# Design review: a helical minibinder against a tautomerase family protein

The target is a tautomerase family protein from Actinomycetes, and the sequence shown may be one domain of it.

Target sequence: MPLVRLDMVRGRSPDQVRAIADAVQEALVEALGIPARDRFQIVTQHEPEEIIAQDAGLGFDRTPGILIIQIFTQRGRDTADKQRLYRTLTDRLERAGIAGEDLFLSYMENDPDDWSFGFGRAQYVDGELPIPGRPHSASS

Starting binder, 79 residues: SRQRRINAVKARANREIMKVYMKLFNKYHAAVDRIKKTKKGKAQLNAIKKAIAKYRADAKKEIGPLRAKEQRELDRVRS

Modelled complex:
Amino acid sequence: MPLVRLDMVRGRSPDQVRAIADAVQEALVEALGIPARDRFQIVTQHEPEEIIAQDAGLGFDRTPGILIIQIFTQRGRDTADKQRLYRTLTDRLERAGIAGEDLFLSYMENDPDDWSFGFGRAQYVDGELPIPGRPHSASS
Amino acid sequence: SRQRRINAVKARANREIMKVYMKLFNKYHAAVDRIKKTKKGKAQLNAIKKAIAKYRADAKKEIGPLRAKEQRELDRVRS
């Protein structure tokens, strides 16, 4: 399950905000092979002074078009998988009108026992949900 | 103090730069919204790429002189 935060400067229409969120979900489905219903996204729109984004010494500038994406999901994807995700996200978000220079992405991994979907249960541990992106080892 | 004057220069420059950037950003995302409503397929993608390129070019043209102005003001305070 990816949990996603999308942080952007205020000013886009609701349709554009939804198109951005949809592009992110489509990229995750395509690159990570998750079910389309595995969608938890938090979109926050900020006043311009509430996002500070610089170039990290790479020689390109950020604009008020900055989009910061944080992806929280379970371990199990290798470097090549993540690189493909970053390219897929960039390509789909360009179609939604986001300049590549304005994307900042971070991928945060944890373990299946770090998730509770409700009722105080750890559904990945209890076997109520399959762990994404890995075959289950022998059932136990 | 000298540090207070430096901070005041930076704050004024930031407000001026942000005002211009927000104007350009608002023009840009309005253009993207219009493109997505009026074009489809390859034509839409090409138009979005052009809008992105224009937005970046306009930002370079309009923000560059404002940063140079800020630097001259900082140099004056520090001298």
């Amino acid at each position: 399950m990816p949990l996603v935060r999308l942080d952007m400067v205020r000013g886009r229409s609701p349709d554009q905000v939804r198109a951005i969120a949809d592009a992110v979900q489509e990229a995750l489905v395509e690159a990570l092979g998750i079910p389309a219903r595995d969608r938890f996204q938090i979109v926050t729109q900020h006043e311009p002074e509430e996002i500070i984004a610089q170039d990290a010494g790479l020689g390109f500038d950020r604009t008020p078009g900055i989009l910061i994406i944080q992806i929280f999901t379970q371990r199990g994807r290798d470097t090549a998988d993540k690189q493909r995700l970053y390219r897929t996200l960039t390509d789909r978000l360009e179609r939604a009108g986001i300049a590549g220079e304005d994307l900042f992405l971070s991928y945060m991994e944890n373990d299946p026992d770090d998730w509770s979907f409700g009722f105080g249960r750890a559904q990945y541990v209890d076997g109520e949900l399959p762990i994404p992106g890995r075959p289950h080892s022998a059932s136990s | 103090s000298r540090q207070r004057r430096i901070n005041a220069v930076k704050a004024r420059a930031n407000r001026e730069i942000m005002k211009v950037y927000m104007k350009l950003f608002n023009k840009y995302h309005a253009a993207v919204d219009r493109i997505k409503k009026t074009k489809k397929g390859k034509a839409q993608l090409n138009a979005i790429k052009k809008a992105i390129a224009k937005y970046r070019a306009d930002a370079k043209k309009e923000i560059g002189p404002l940063r140079a102005k800020e630097q001259r003001e900082l140099d004056r305070v520090r001298s």

The site consists largely of loops. It includes target residues V9 to S13, D61 to G65 and G97 to D102, with Q16, A19, P48 and E94 to A96 contributed by helices. The binder meets this surface with two helices of its own.

All structures and binding effects described here are computed, not measured. Each candidate adds mutations to the template, meaning the best binder so far, and is compared with it.

## 1. A30N+I48D

Set against the template, A30N+I48D is predicted to bind far worse. Binder A30, on helix 1, only grazes target Q16, while I48, on helix 2, lightly touches target E94, R95 and G97. The candidate has no reliable bound structure. A carboxylate near target E94 may be repelled, but the effects of the two mutations cannot be separated.

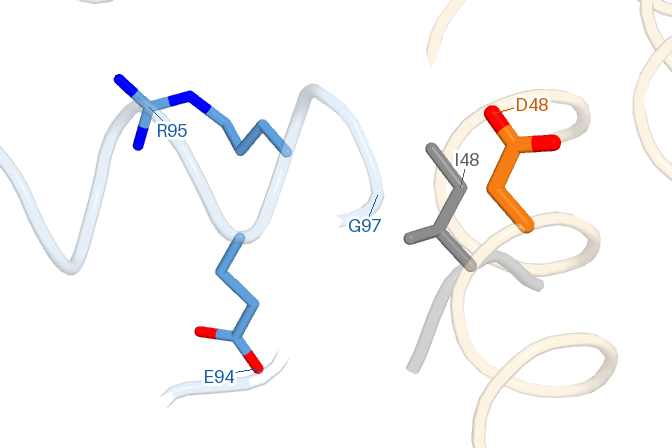
I48D beside target E94, R95 and G97, with the old side chain in gray, the new one in orange and target residues in blue. Dashes in these pictures mark polar contacts in a single prediction; the description keeps to bonds found in a majority of the models.

## 2. Y55A

The complex bearing Y55A is likely far looser than the template's, according to the prediction. Binder Y55, on helix 2, rests against target T63 and hydrogen-bonds to it. Alanine has neither the ring nor the hydroxyl, which may be why the candidate cannot be placed with confidence.

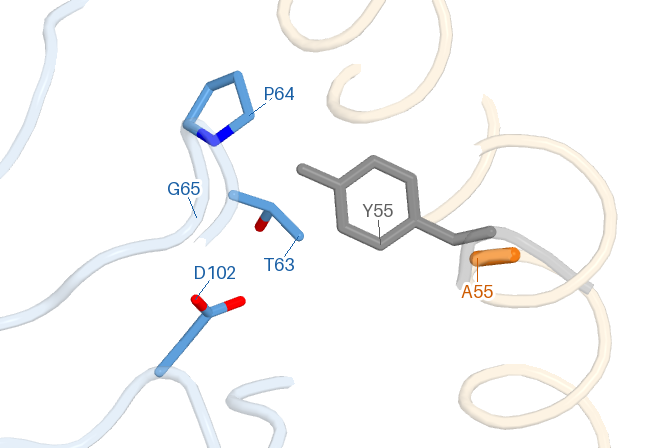
Y55A with target T63, P64, G65 and D102.

## 3. Y55L

Y55L is flagged as probably far looser than the template in computed binding. Again no dependable pose emerges. Leucine offers hydrophobic bulk but cannot reproduce the hydrogen bond to target T63, so the position appears to need tyrosine's flat ring, its hydroxyl or both.

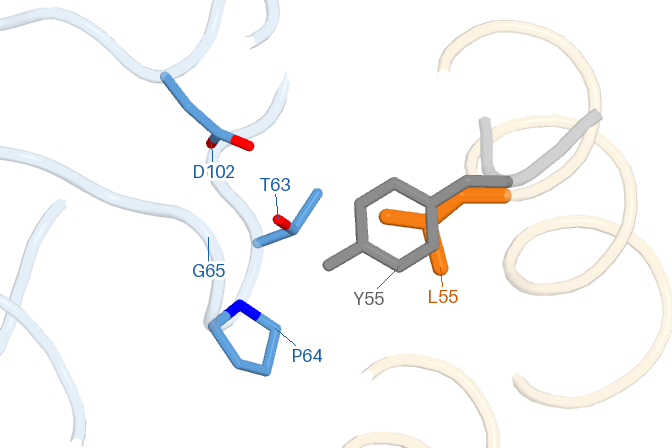
Y55L laid onto the template's pose, near target T63, P64, G65 and D102.

## 4. K36E

If K36E were made, binding would be expected to suffer badly. Binder K36, on helix 1, only brushes target A19 and R95. Glutamate might seem a natural partner for that arginine, yet the candidate finds no convincing placement. The faint original contacts do not explain so large a loss.

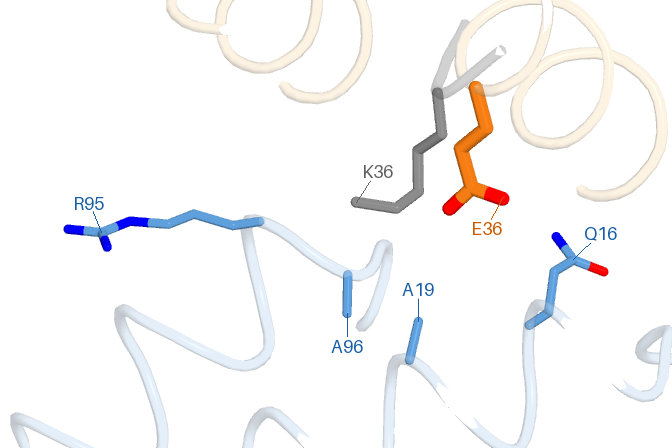
K36E with target Q16, A19, R95 and A96.

## 5. F25I+I52V

The candidate assessed here is F25I+I52V, and its predicted binding is far weaker than the template's. Binder F25, on helix 1, lies against target R12, P64 and G65, bridging two loops. Binder I52, on helix 2, covers target G97 and A99. Both replacements are smaller and could leave gaps, but there is no trustworthy pose, and neither can be blamed alone.

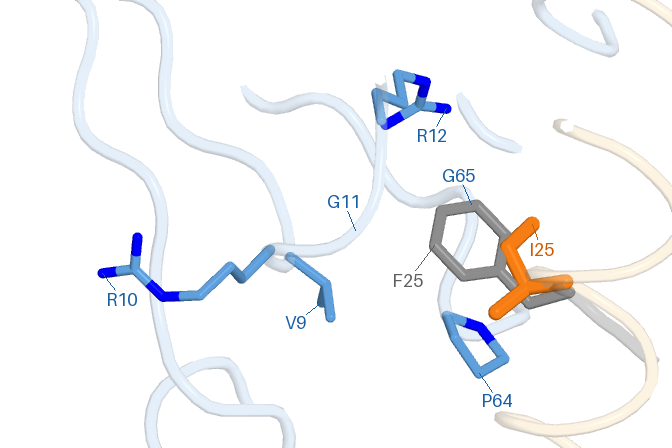
F25I laid onto the template's pose, among target V9 to R12, P64 and G65.

## 6. R56L

Compared with the template, R56L shows essentially no change in predicted affinity. Binder R56, on helix 2, hydrogen-bonds to the backbone of target D61, touches E101 and forms a salt bridge with D102. Leucine exchanges these for packing against target A99. The nonpolar contact may compensate, or the charged contacts may be worth little in competition with water. The template keeps R56.

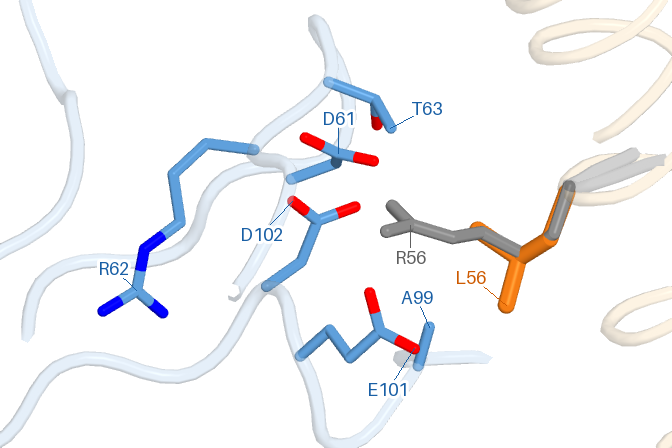
R56L with target D61, A99, E101 and D102.

## 7. F25L+R56E

F25L+R56E is judged far worse than the template in predicted binding, and its placement is uncertain. Leucine removes the binder's ring from target R12, P64 and G65, while glutamate brings negative charge toward target D61, E101 and D102. Candidate 6 tolerates losing the arginine, so the likelier causes are charge repulsion, the missing ring or both.

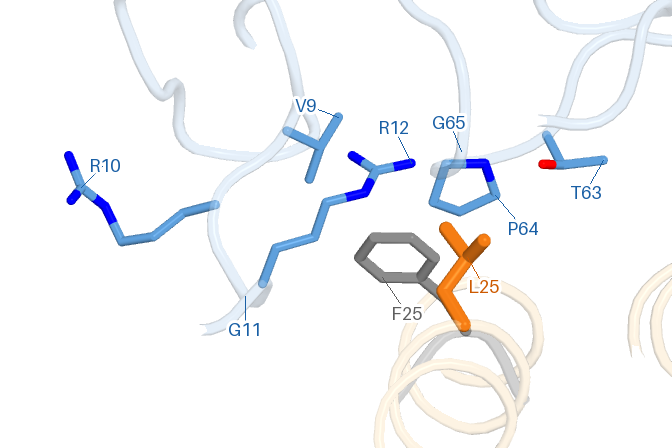
F25L laid onto the template's pose, among target V9 to R12 and T63 to G65.

## 8. L45D

The modelled complex with L45D is likely tighter than with the template. Binder position 45, on helix 2, leans on target R95 both before and after the mutation. Aspartate is a reasonable neighbor for arginine, but no salt bridge appears, and the contacts leave the gain unexplained. L45D is carried forward.

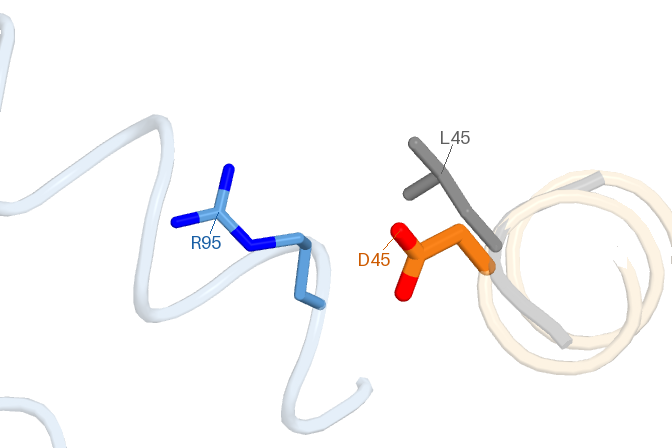
L45D beside target R95.

## 9. H29L

The prediction flags H29L as probably tighter than the template. Binder H29, on helix 1, sits against target G11 and R12 and hydrogen-bonds to the G11 backbone. Leucine gives up that bond but keeps the packing, and shows a backbone hydrogen bond to target Q16 that the starting design also has. A nonpolar side chain may simply cost less to bury against this loop. H29L joins the template.

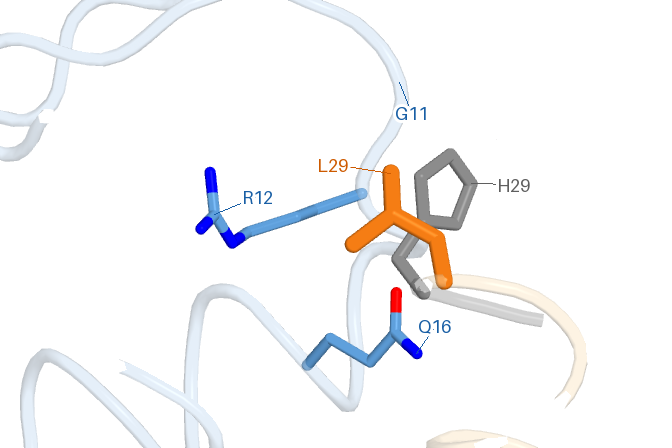
H29L with target G11, R12 and Q16.

## 10. Y28T

If Y28T were made, predicted binding would probably be untouched. Binder Y28, on helix 1, hydrogen-bonds to the backbone of target G97, whereas the shorter threonine makes no lasting contact. Meanwhile, binder D33 gains hydrogen bonds to target S13 and Q16, which may offset the loss. The template keeps Y28.

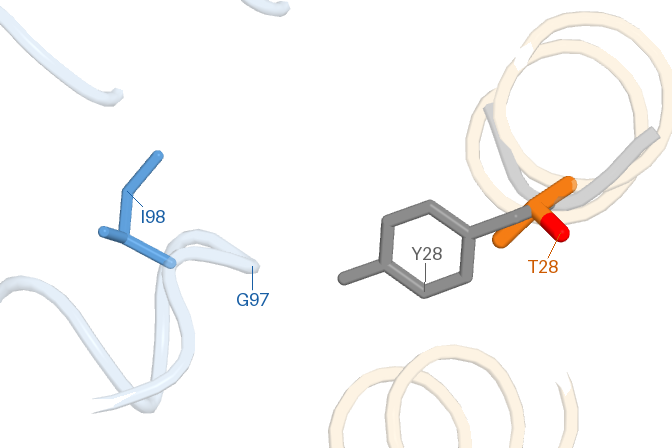
Y28T with target G97 and I98.

## 11. K36F+A59Y

For K36F+A59Y, computed binding is stronger than the template's. Binder K36, which in this template hydrogen-bonds to the backbone of target R95, gives way to a ring lying across target Q16, A19 and A96. On helix 2, binder A59 has no stable contact, but tyrosine reaches target D61 and T63 and hydrogen-bonds to the R62 backbone.

Elsewhere, binder V32 gains packing against target Q16, binder D33 bonds to target S13, and binder Y21 loses touch with target T63. Both new rings plausibly cover underused surface, though their shares of the gain are unknown. Both mutations are carried forward.

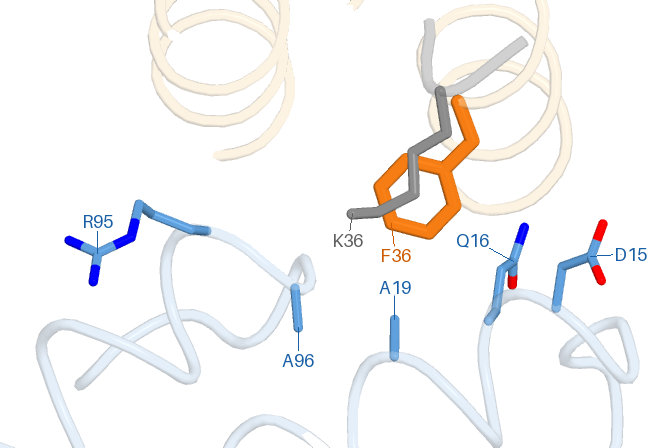
K36F with target Q16, A19, R95 and A96.

## 12. Y21A

Relative to the template, Y21A shows a gain in predicted affinity. Binder position 21, on helix 1, touches target P64 as either tyrosine or alanine. The new contacts arise on helix 2, where binder Y59 now reaches target P64 and binder R56 settles against target T63 and A99. Removing a bulky ring seems to let these side chains fit more closely. Y21A enters the template.

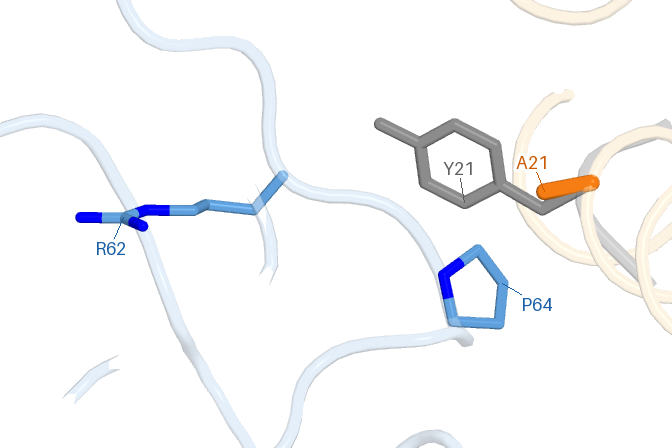
Y21A with target R62 and P64.

## 13. R56K+R67E

Weighed against the template, R56K+R67E is judged equivalent in predicted binding. Lysine at binder position 56 keeps the hydrogen bond to the target's D61 backbone and the salt bridge with E101, but loses target T63, A99 and D102. On the same helix, R67E removes a salt bridge with target D61. Binder Y59 also loses its bond to target R62. These contacts apparently add little net stability, and neither mutation is kept.

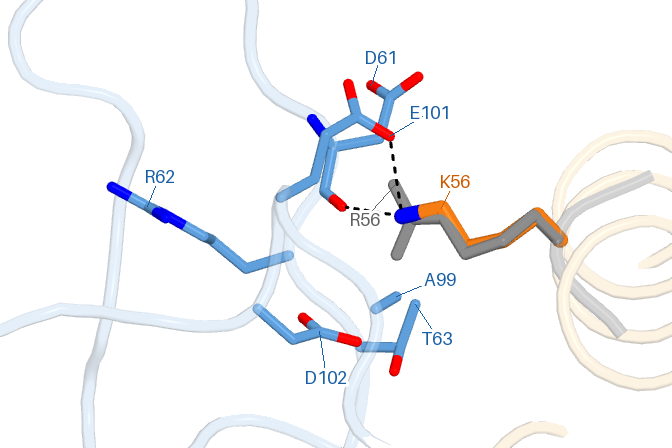
R56K with target D61, T63, A99, E101 and D102.

## 14. F25P

The complex bearing F25P is expected to be far looser than the template's. Binder F25 here contacts target V9, R12, P64 and G65. Proline retains only P64, and binder M22 also loses target V9. The emptied space between the loops is a likely cause, and proline may additionally distort helix 1.

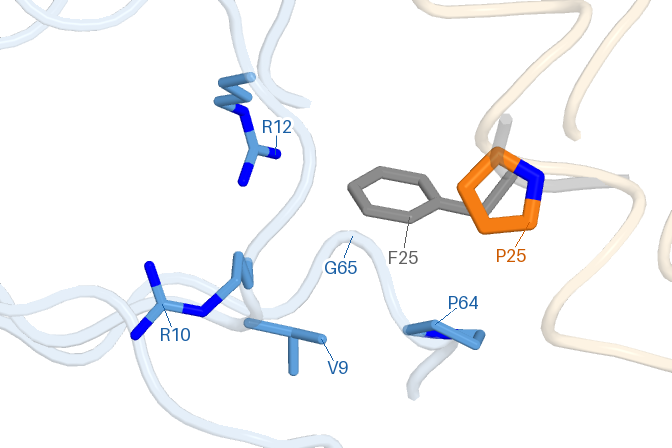
F25P with target V9, R12, P64 and G65.

## 15. D45I

D45I is flagged as probably indistinguishable from the template in modelled binding. Isoleucine rests against target R95, as aspartate does. Negative charge therefore seems unnecessary here, and the contacts do not show why leucine fares less well. The template keeps D45.

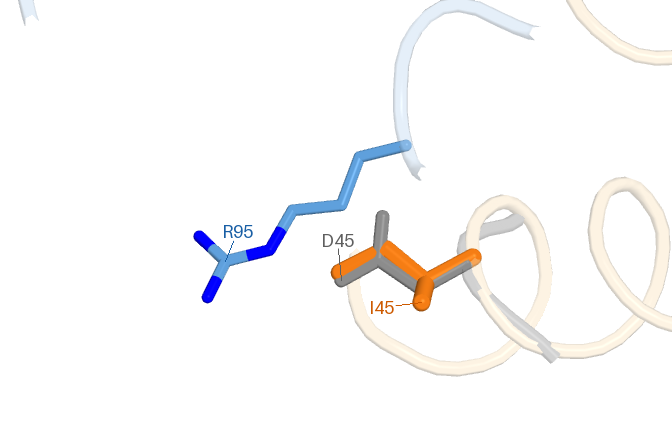
D45I beside target R95.

## 16. F25Y

If F25Y were made, binding would be expected to stay about the same. Tyrosine preserves the packing against target V9, R12, P64 and G65, and adds hydrogen bonds to R12 and the V9 backbone. Binder D33 also gains contact with target Q16. The new bonds may only repay the cost of taking a hydroxyl out of water. The template keeps F25.

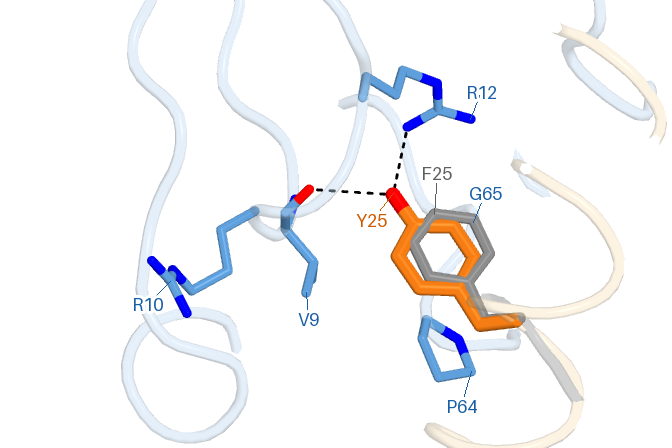
F25Y with target V9, R12, P64 and G65.

## The resulting design

The best design overall is candidate 12, which carries Y21A+H29L+K36F+L45D+A59Y. It is predicted to bind far better than the start, and its interface is modelled with confidence.

Final sequence: SRQRRINAVKARANREIMKVAMKLFNKYLAAVDRIFKTKKGKAQDNAIKKAIAKYRADYKKEIGPLRAKEQRELDRVRS

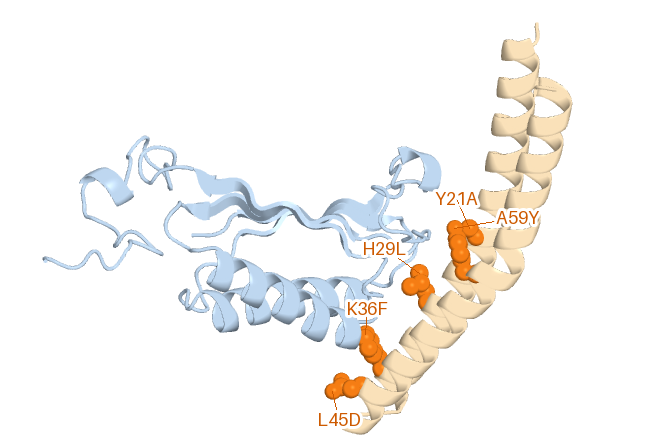
The whole final complex, with the target in pale blue, the binder in pale orange and side chains that differ from the start as orange spheres.

## What this target wants from a binder

The predictions favor aromatic side chains against the target's loops. Binder position 25 takes phenylalanine or tyrosine between target R12 and P64, and position 55 prefers tyrosine against target T63. Binder F36 and Y59 are favored as a pair, along with leucine at 29 and, with Y59 present, a small alanine at 21.

The predictions depend less on charged contacts. Binder position 45 accepts aspartate or isoleucine, and position 56 accepts arginine, leucine or, tested alongside R67E, lysine. The hydrogen bond from binder Y28 also appears dispensable.

They disfavor proline at binder position 25, alanine or leucine at 55, and glutamate at 36. A30N+I48D, F25I+I52V and F25L+R56E are disfavored as pairs. Until those mutations are separated, the cautious reading is to keep binder I48 and I52, retain a ring at 25, and avoid an acidic side chain at 56.